# Fitting a nanobody to a response regulator from Adlercreutzia

How do you grip a surface that mixes acids, bases and hydrocarbon? Charged side chains give up water reluctantly, while the greasy ones beside them are easier to bury. That was the problem posed by our site, a patch of helices and loops on a response regulator transcription factor from Adlercreutzia.

Here is the target, which may be just one domain of the protein: MKREAERLQLAKSGYADSQLADPEVPQEPDIEALCAKAARTYDLTRREEDVLRLLVEGRTAPQIAEELVVSLNTVKTHVRNLYRKLGINRRADLACCLGS

And here is the starting binder, a 115-residue nanobody: QVQLQESGGGLVQAGGSLRLSCAVSGISSDRIVLYWYRQAPGKQRELVAIINYYGNTKYADSAKGRFTISRDNTKNTVYLQMDNLKPEDTAVYYCNAKRGLDEYWGQGTQVTVSS

Folding the sequences together gives this model.
Amino acid sequence: MKREAERLQLAKSGYADSQLADPEVPQEPDIEALCAKAARTYDLTRREEDVLRLLVEGRTAPQIAEELVVSLNTVKTHVRNLYRKLGINRRADLACCLGS
Amino acid sequence: QVQLQESGGGLVQAGGSLRLSCAVSGISSDRIVLYWYRQAPGKQRELVAIINYYGNTKYADSAKGRFTISRDNTKNTVYLQMDNLKPEDTAVYYCNAKRGLDEYWGQGTQVTVSS
């Protein structure tokens, strides 16, 4: 999830000065760190860790294929292998694996 | 500040070779996908080659067998070796970099292939 722009938006708001003094301003998760932890926990390859990150960032399978410079079928294989290692069946289940 | 600077264009006779370079500054080279595009006068900009951060490459049909994309991560630079150039390769060549949702373009370098 791309939170950098949202944090900058909050800081730029003229009213946000008093809100930013609030100690409960939400911290954005570090997606890269969460995926690195998952890679260690579930023994993911570098390719599988990158696929996980791209999925969490909201990329579609065609967008993943473009970035990794592989076929769509290869992406589907990577996703299937990733889900097998994570013990999940679908994209919606990713959050529980990263929340641990 | 991210900058992409192309170089290596020029005038060359058909059958000749050129090597284009694109120096990328202001961002880390990890997770950058690098592209070469070209645009001939009166035509749409078209993809020529891609290289990602694993070194995987893809070429347009018009470039296959004649052009080679490569990158040097220590110099944060992408190259396009263009061999057996044809007049149809005449275009402005653009370097493009994508990292996540961010996209950056160079200003282009002219390649002119005379018959």

Every structure and outcome here was computed, and none was measured at the bench. Each mutant was made from the running best and compared with it. Residue numbers simply count along each chain and follow no antibody scheme.

## 1. T57E

We began in the binder's CDR2, where T57 only grazed the target's V69. T57E was expected to leave binding about as it was. The glutamate grazed the same valine, and although a salt bridge appeared between binder R99 and target E32, it brought no clear gain. The starting design remained the running best.

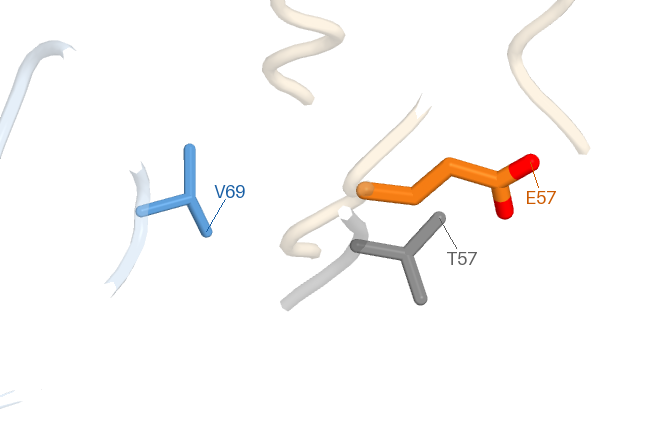
T57E beside target V69, with the old side chain in gray, the new one in orange and target residues in blue. These views use one predicted model apiece and draw its polar contacts as dashes; the text counts only contacts that most of the models share.

## 2. Y54P

The binder's Y54, also in CDR2, lay against target R47 and L68 and hydrogen-bonded to D50. With proline there, the mutant was predicted to fall far short of the running best. No reliable pose emerged. Proline has neither the reach nor the hydrogen-bonding group of tyrosine, and it may also have distorted the loop.

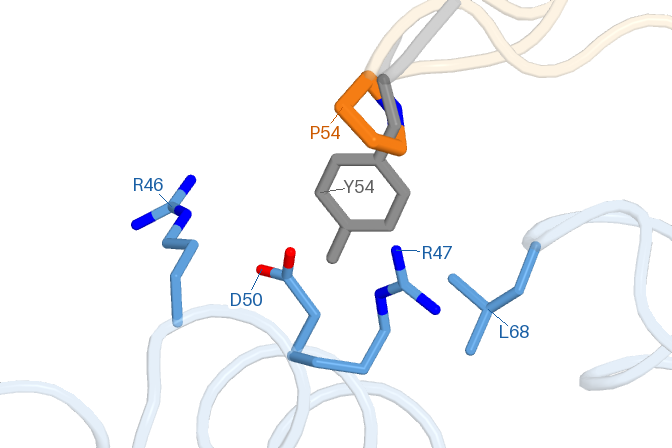
Y54P laid onto the earlier pose, with target R46, R47, D50 and L68.

## 3. N52T

Nearby, binder N52 hydrogen-bonded to the backbone of target E67 and L68 and rested on V69. Should the binder carry N52T, the prediction ran, its affinity would fall sharply. The mutant could not be placed with confidence. Backbone partners demand precise geometry, which a shorter, branched side chain probably could not supply.

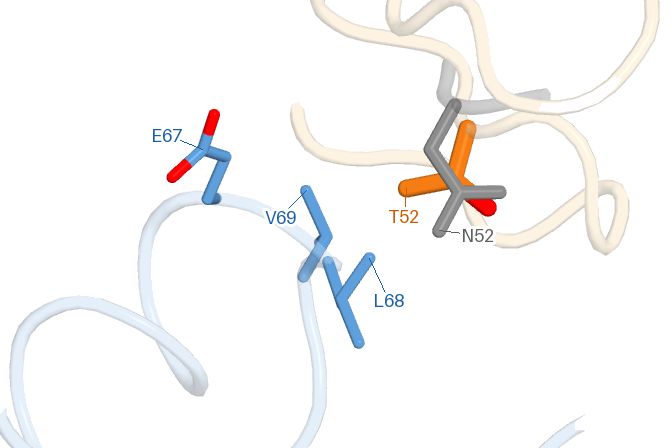
N52T with target E67, L68 and V69.

## 4. N52R

What about arginine in place of that same backbone-binding asparagine? N52R was expected to weaken binding greatly, and it gave no trustworthy pose. Acidic target residues lay close by, but arginine was probably too long for the space. Both replacements suggested a need for asparagine's particular shape.

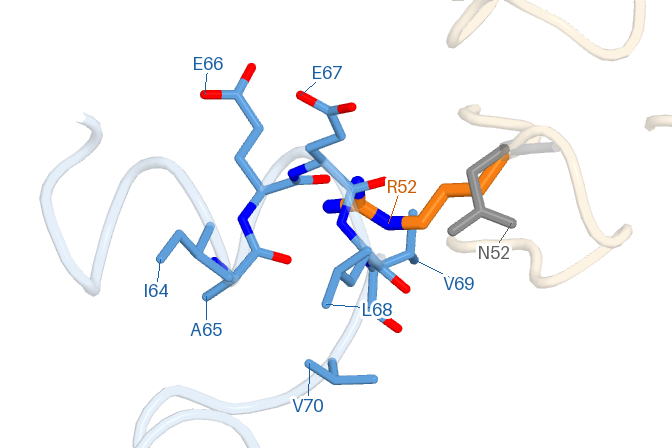
N52R laid onto the earlier pose, with the target stretch from I64 to V70.

## 5. Y35S

Over in CDR1, binder Y35 made a hydrogen bond to target E66. With serine substituted, the binder underperformed the running best in the prediction. The serine, presumably too short, found no lasting partner. Binder I50 settled onto target V69 and Y54 onto D50, but V33 and N52 lost contact with target E67, and Y54 came off L68.

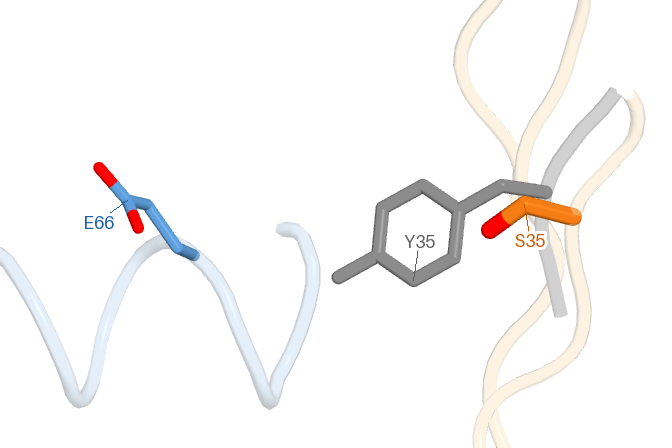
Y35S with target E66.

## 6. T57L

Back at binder T57, on the fringe of target V69, we saw leucine tried. With T57L, computed affinity held roughly steady, and the change was not kept. Leucine also merely brushed the valine. Since neither an acid nor a hydrocarbon made much difference, this position probably lay outside the working interface.

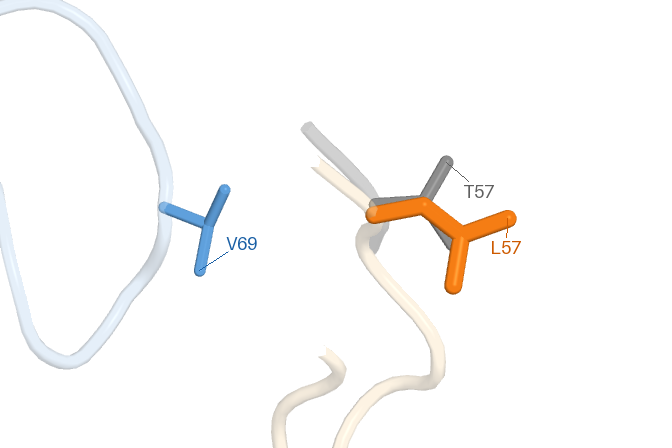
T57L with target V69.

## 7. I50A

The binder's I50, in CDR2, likewise made only glancing contact with target V69. I50A was expected to weaken binding severely, and no convincing complex was found. So faint a contact does not explain that. Perhaps the isoleucine propped up the binder's own structure around CDR2.

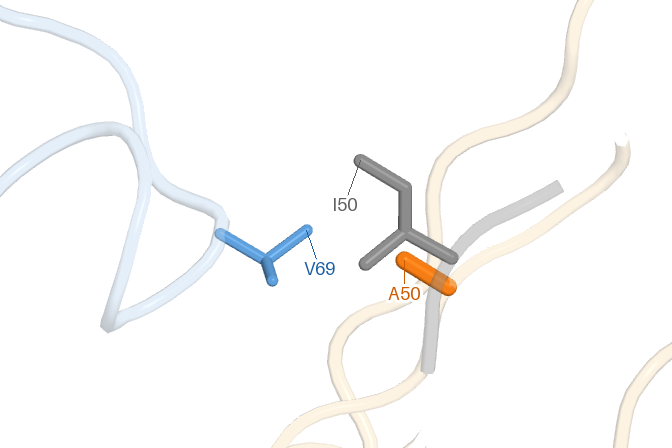
I50A with target V69.

## 8. Y53V

Binder Y53, in CDR2, both leaned on target E67 and hydrogen-bonded to it. When Y53V was assessed, its predicted binding trailed the running best by a wide margin. The pose became uncertain. Valine kept some hydrophobic character, but the broad ring and the hydroxyl were gone, and either could have mattered.

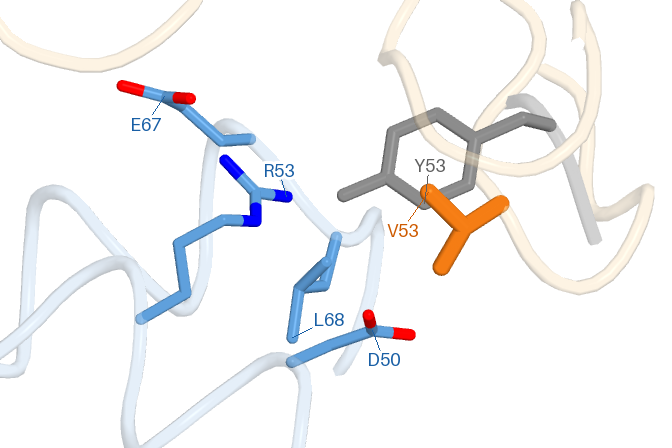
Y53V with target D50, R53, E67 and L68.

## 9. R31S

In CDR1, binder R31 packed against target E32 and R53 and formed a salt bridge with E32, while sitting near the like charges of R46 and R53. Should it become serine, affinity was predicted to drop steeply. No dependable pose remained. Any relief from repulsion was apparently outweighed by losing a long, positively charged side chain.

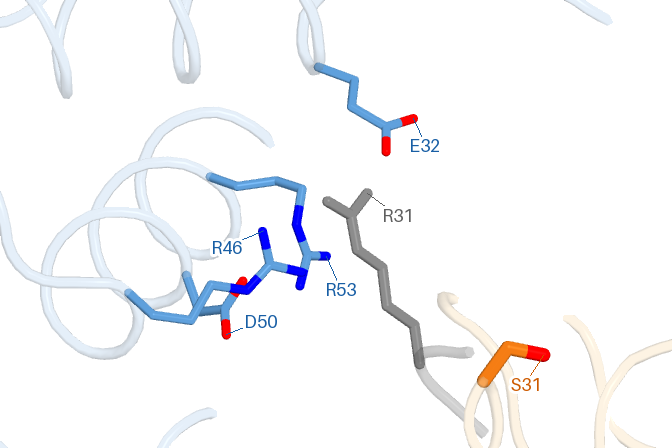
R31S laid onto the earlier pose, with target E32, R46, D50 and R53.

## 10. Y53P

Proline then replaced binder Y53, the tyrosine lying against target E67. Y53P was expected to bind far more weakly, and it could not be positioned reliably. Like valine, proline offered no aromatic face or hydroxyl, and its constraint on the backbone may have added to the cost.

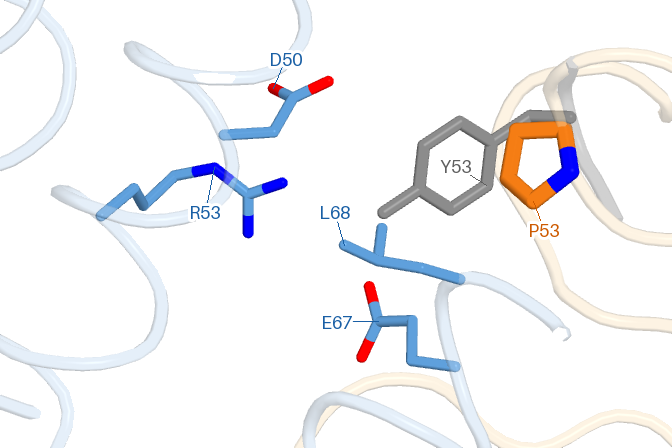
Y53P laid onto the earlier pose, with target D50, R53, E67 and L68.

## 11. Y53S

Could serine supply the hydrogen bond that binder Y53 made to target E67? In the modelling, Y53S ranked far below the running best, with no credible pose. A hydroxyl so close to the backbone probably could not reach, and no ring was left to pack.

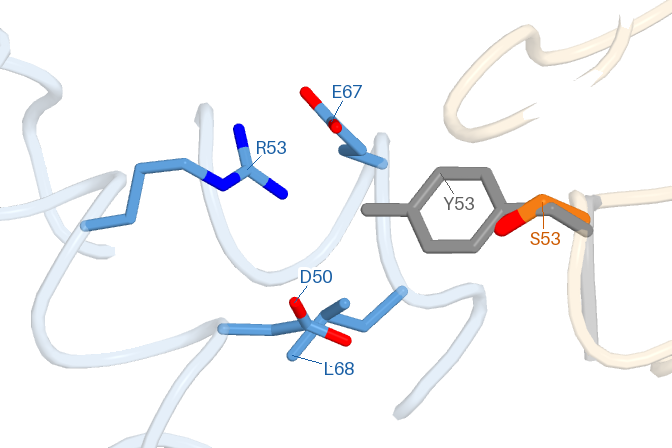
Y53S laid onto the earlier pose, with target D50, R53, E67 and L68.

## 12. Y54D

This mutant put aspartate at binder position 54, where tyrosine had touched target R47, D50 and L68. With Y54D, predicted affinity fell a long way, and the binder found no settled position. You might imagine a salt bridge to R47, but the change also set an acid near D50 and removed the ring covering L68. Both were likely costly.

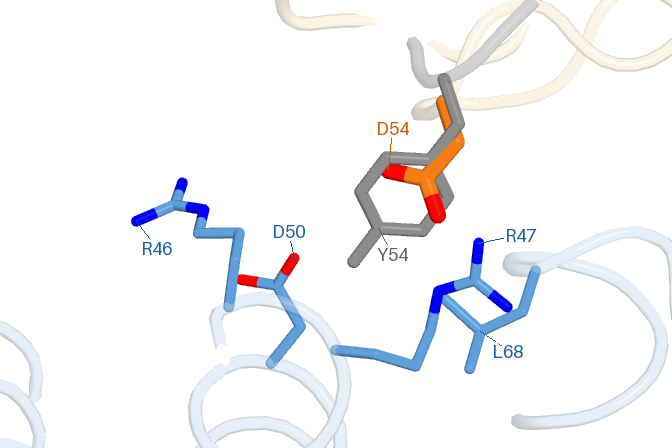
Y54D laid onto the earlier pose, with target R46, R47, D50 and L68.

## 13. Y35F

Y35F removed only the hydroxyl from the binder tyrosine that hydrogen-bonded to target E66. It was expected to weaken binding. The phenylalanine kept no stable contact with the target. Taken with serine, this suggested that the position needed both a hydroxyl and a ring to hold it out.

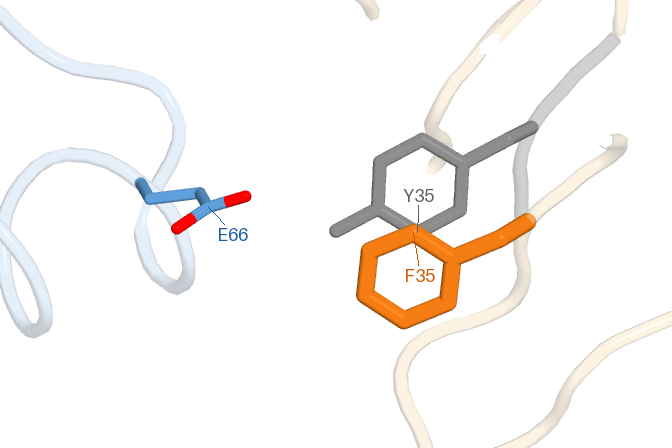
Y35F with target E66.

## 14. Y54W

Tryptophan came next at binder Y54, whose ring met target R47 and L68 and whose hydrogen bond went to D50. The mutant was predicted to outperform the running best by a wide margin, and it took that place.

Look at what the indole did. It retained those contacts, including a hydrogen bond to D50, and extended to target V51 and H78. Binder N52 and Y53 now packed against target L68, and Y53 against D50 too, though G100 lost its backbone hydrogen bond to target R59. The larger ring probably filled a partly hydrophobic recess more completely while still satisfying the acid beside it.

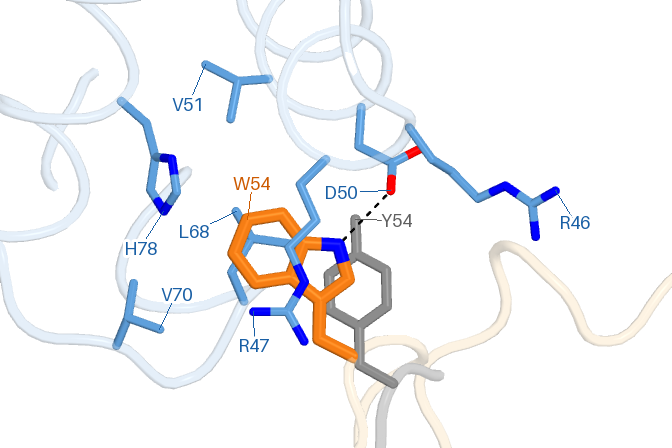
Y54W with target R46, R47, D50, V51, L68, V70 and H78.

## 15. R31K

With W54 in place, binder R31 still paired with target E32 and pressed against the like-charged R53. Should the binder carry R31K, its computed affinity would rise. This mutant became the running best.

Curiously, the lysine made no persistent target contact. Binder R99 moved against target R53, itself a like-charge pairing, W54 packed on D50, and N52 left V69. These contacts do not readily explain the gain. Lysine may have eased crowding while preserving a positive charge that serine had lacked, although serine was tried before W54 was present.

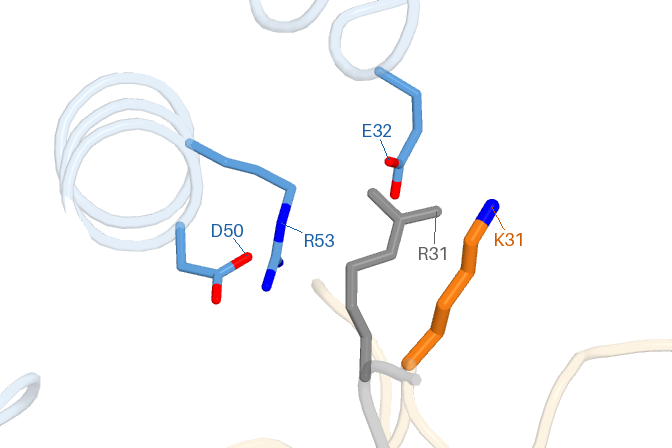
R31K with target E32, D50 and R53.

## 16. Y53T

By now binder Y53 packed against target D50, E67 and L68 and hydrogen-bonded to R53 and E67. Y53T was expected to weaken binding drastically. No well-defined pose survived. Like valine, proline and serine, threonine was probably too small to span these partners.

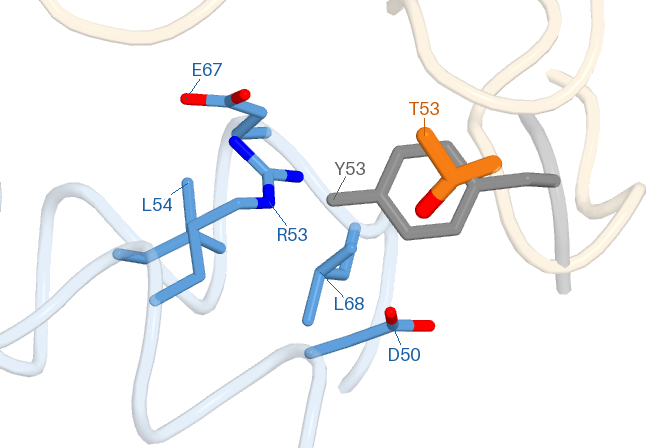
Y53T with target D50, R53, L54, E67 and L68.

## 17. W54Y

W54Y restored the binder's original tyrosine while keeping K31. The tryptophan had been touching target R47, D50, V51, L68, V70 and H78. On assessment, predicted binding fell far below the running best.

The pose shifted, and tyrosine retained only its packing on R47 and L68 and its hydrogen bond to D50. Binder N52 moved from target L68 to V69, and N56 lost its hydrogen bond to the L68 backbone. The indole's extra surface thus seemed to matter with either arginine or lysine at binder position 31.

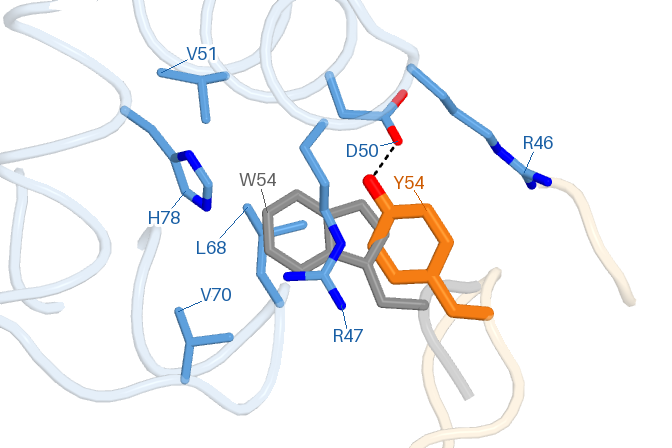
W54Y with target R46, R47, D50, V51, L68, V70 and H78.

## What this target wants from a binder

The best design overall carried Y54W and R31K. It had a confidently modelled interface and was predicted to bind far better than the start.

Here is its sequence: QVQLQESGGGLVQAGGSLRLSCAVSGISSDKIVLYWYRQAPGKQRELVAIINYWGNTKYADSAKGRFTISRDNTKNTVYLQMDNLKPEDTAVYYCNAKRGLDEYWGQGTQVTVSS

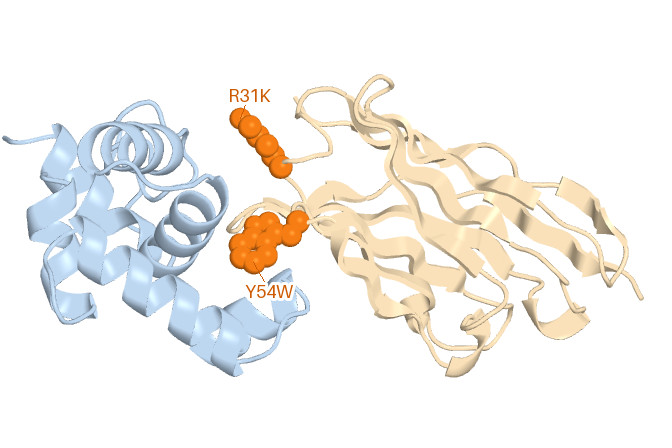
The whole final complex, with the target in pale blue, the binder in pale orange and the changed side chains as orange spheres.

So what did the predictions favor? Above all, they favored a CDR2 combining large aromatic rings with well-placed hydrogen bonds. Binder position 54 did best with tryptophan, covering target R47, V51, L68, V70 and H78 while bonding to D50. Position 53 favored tyrosine, reaching target D50, R53, E67 and L68, although no other aromatic was tried. Position 52 favored asparagine against the backbone of target E67 and L68, with binder N56 also bonding to the L68 backbone.

Around that core, the predictions favored lysine at binder position 31, isoleucine at 50 and tyrosine at 35, even though none was among the final design's main contacts. Position 57 tolerated both changes tried. Binder V33 on target E67, R99 paired with E32, and G100, bonded again to R59, completed the interface, but they were never varied.

What should you avoid? The predictions argued against small residues or proline at binder positions 53 and 54, an acid at 54, threonine or arginine at 52, and loss of the tyrosine at 35. They also disfavored trimming position 31 to serine or 50 to alanine, a reminder that a side chain can matter even when it hardly meets the target.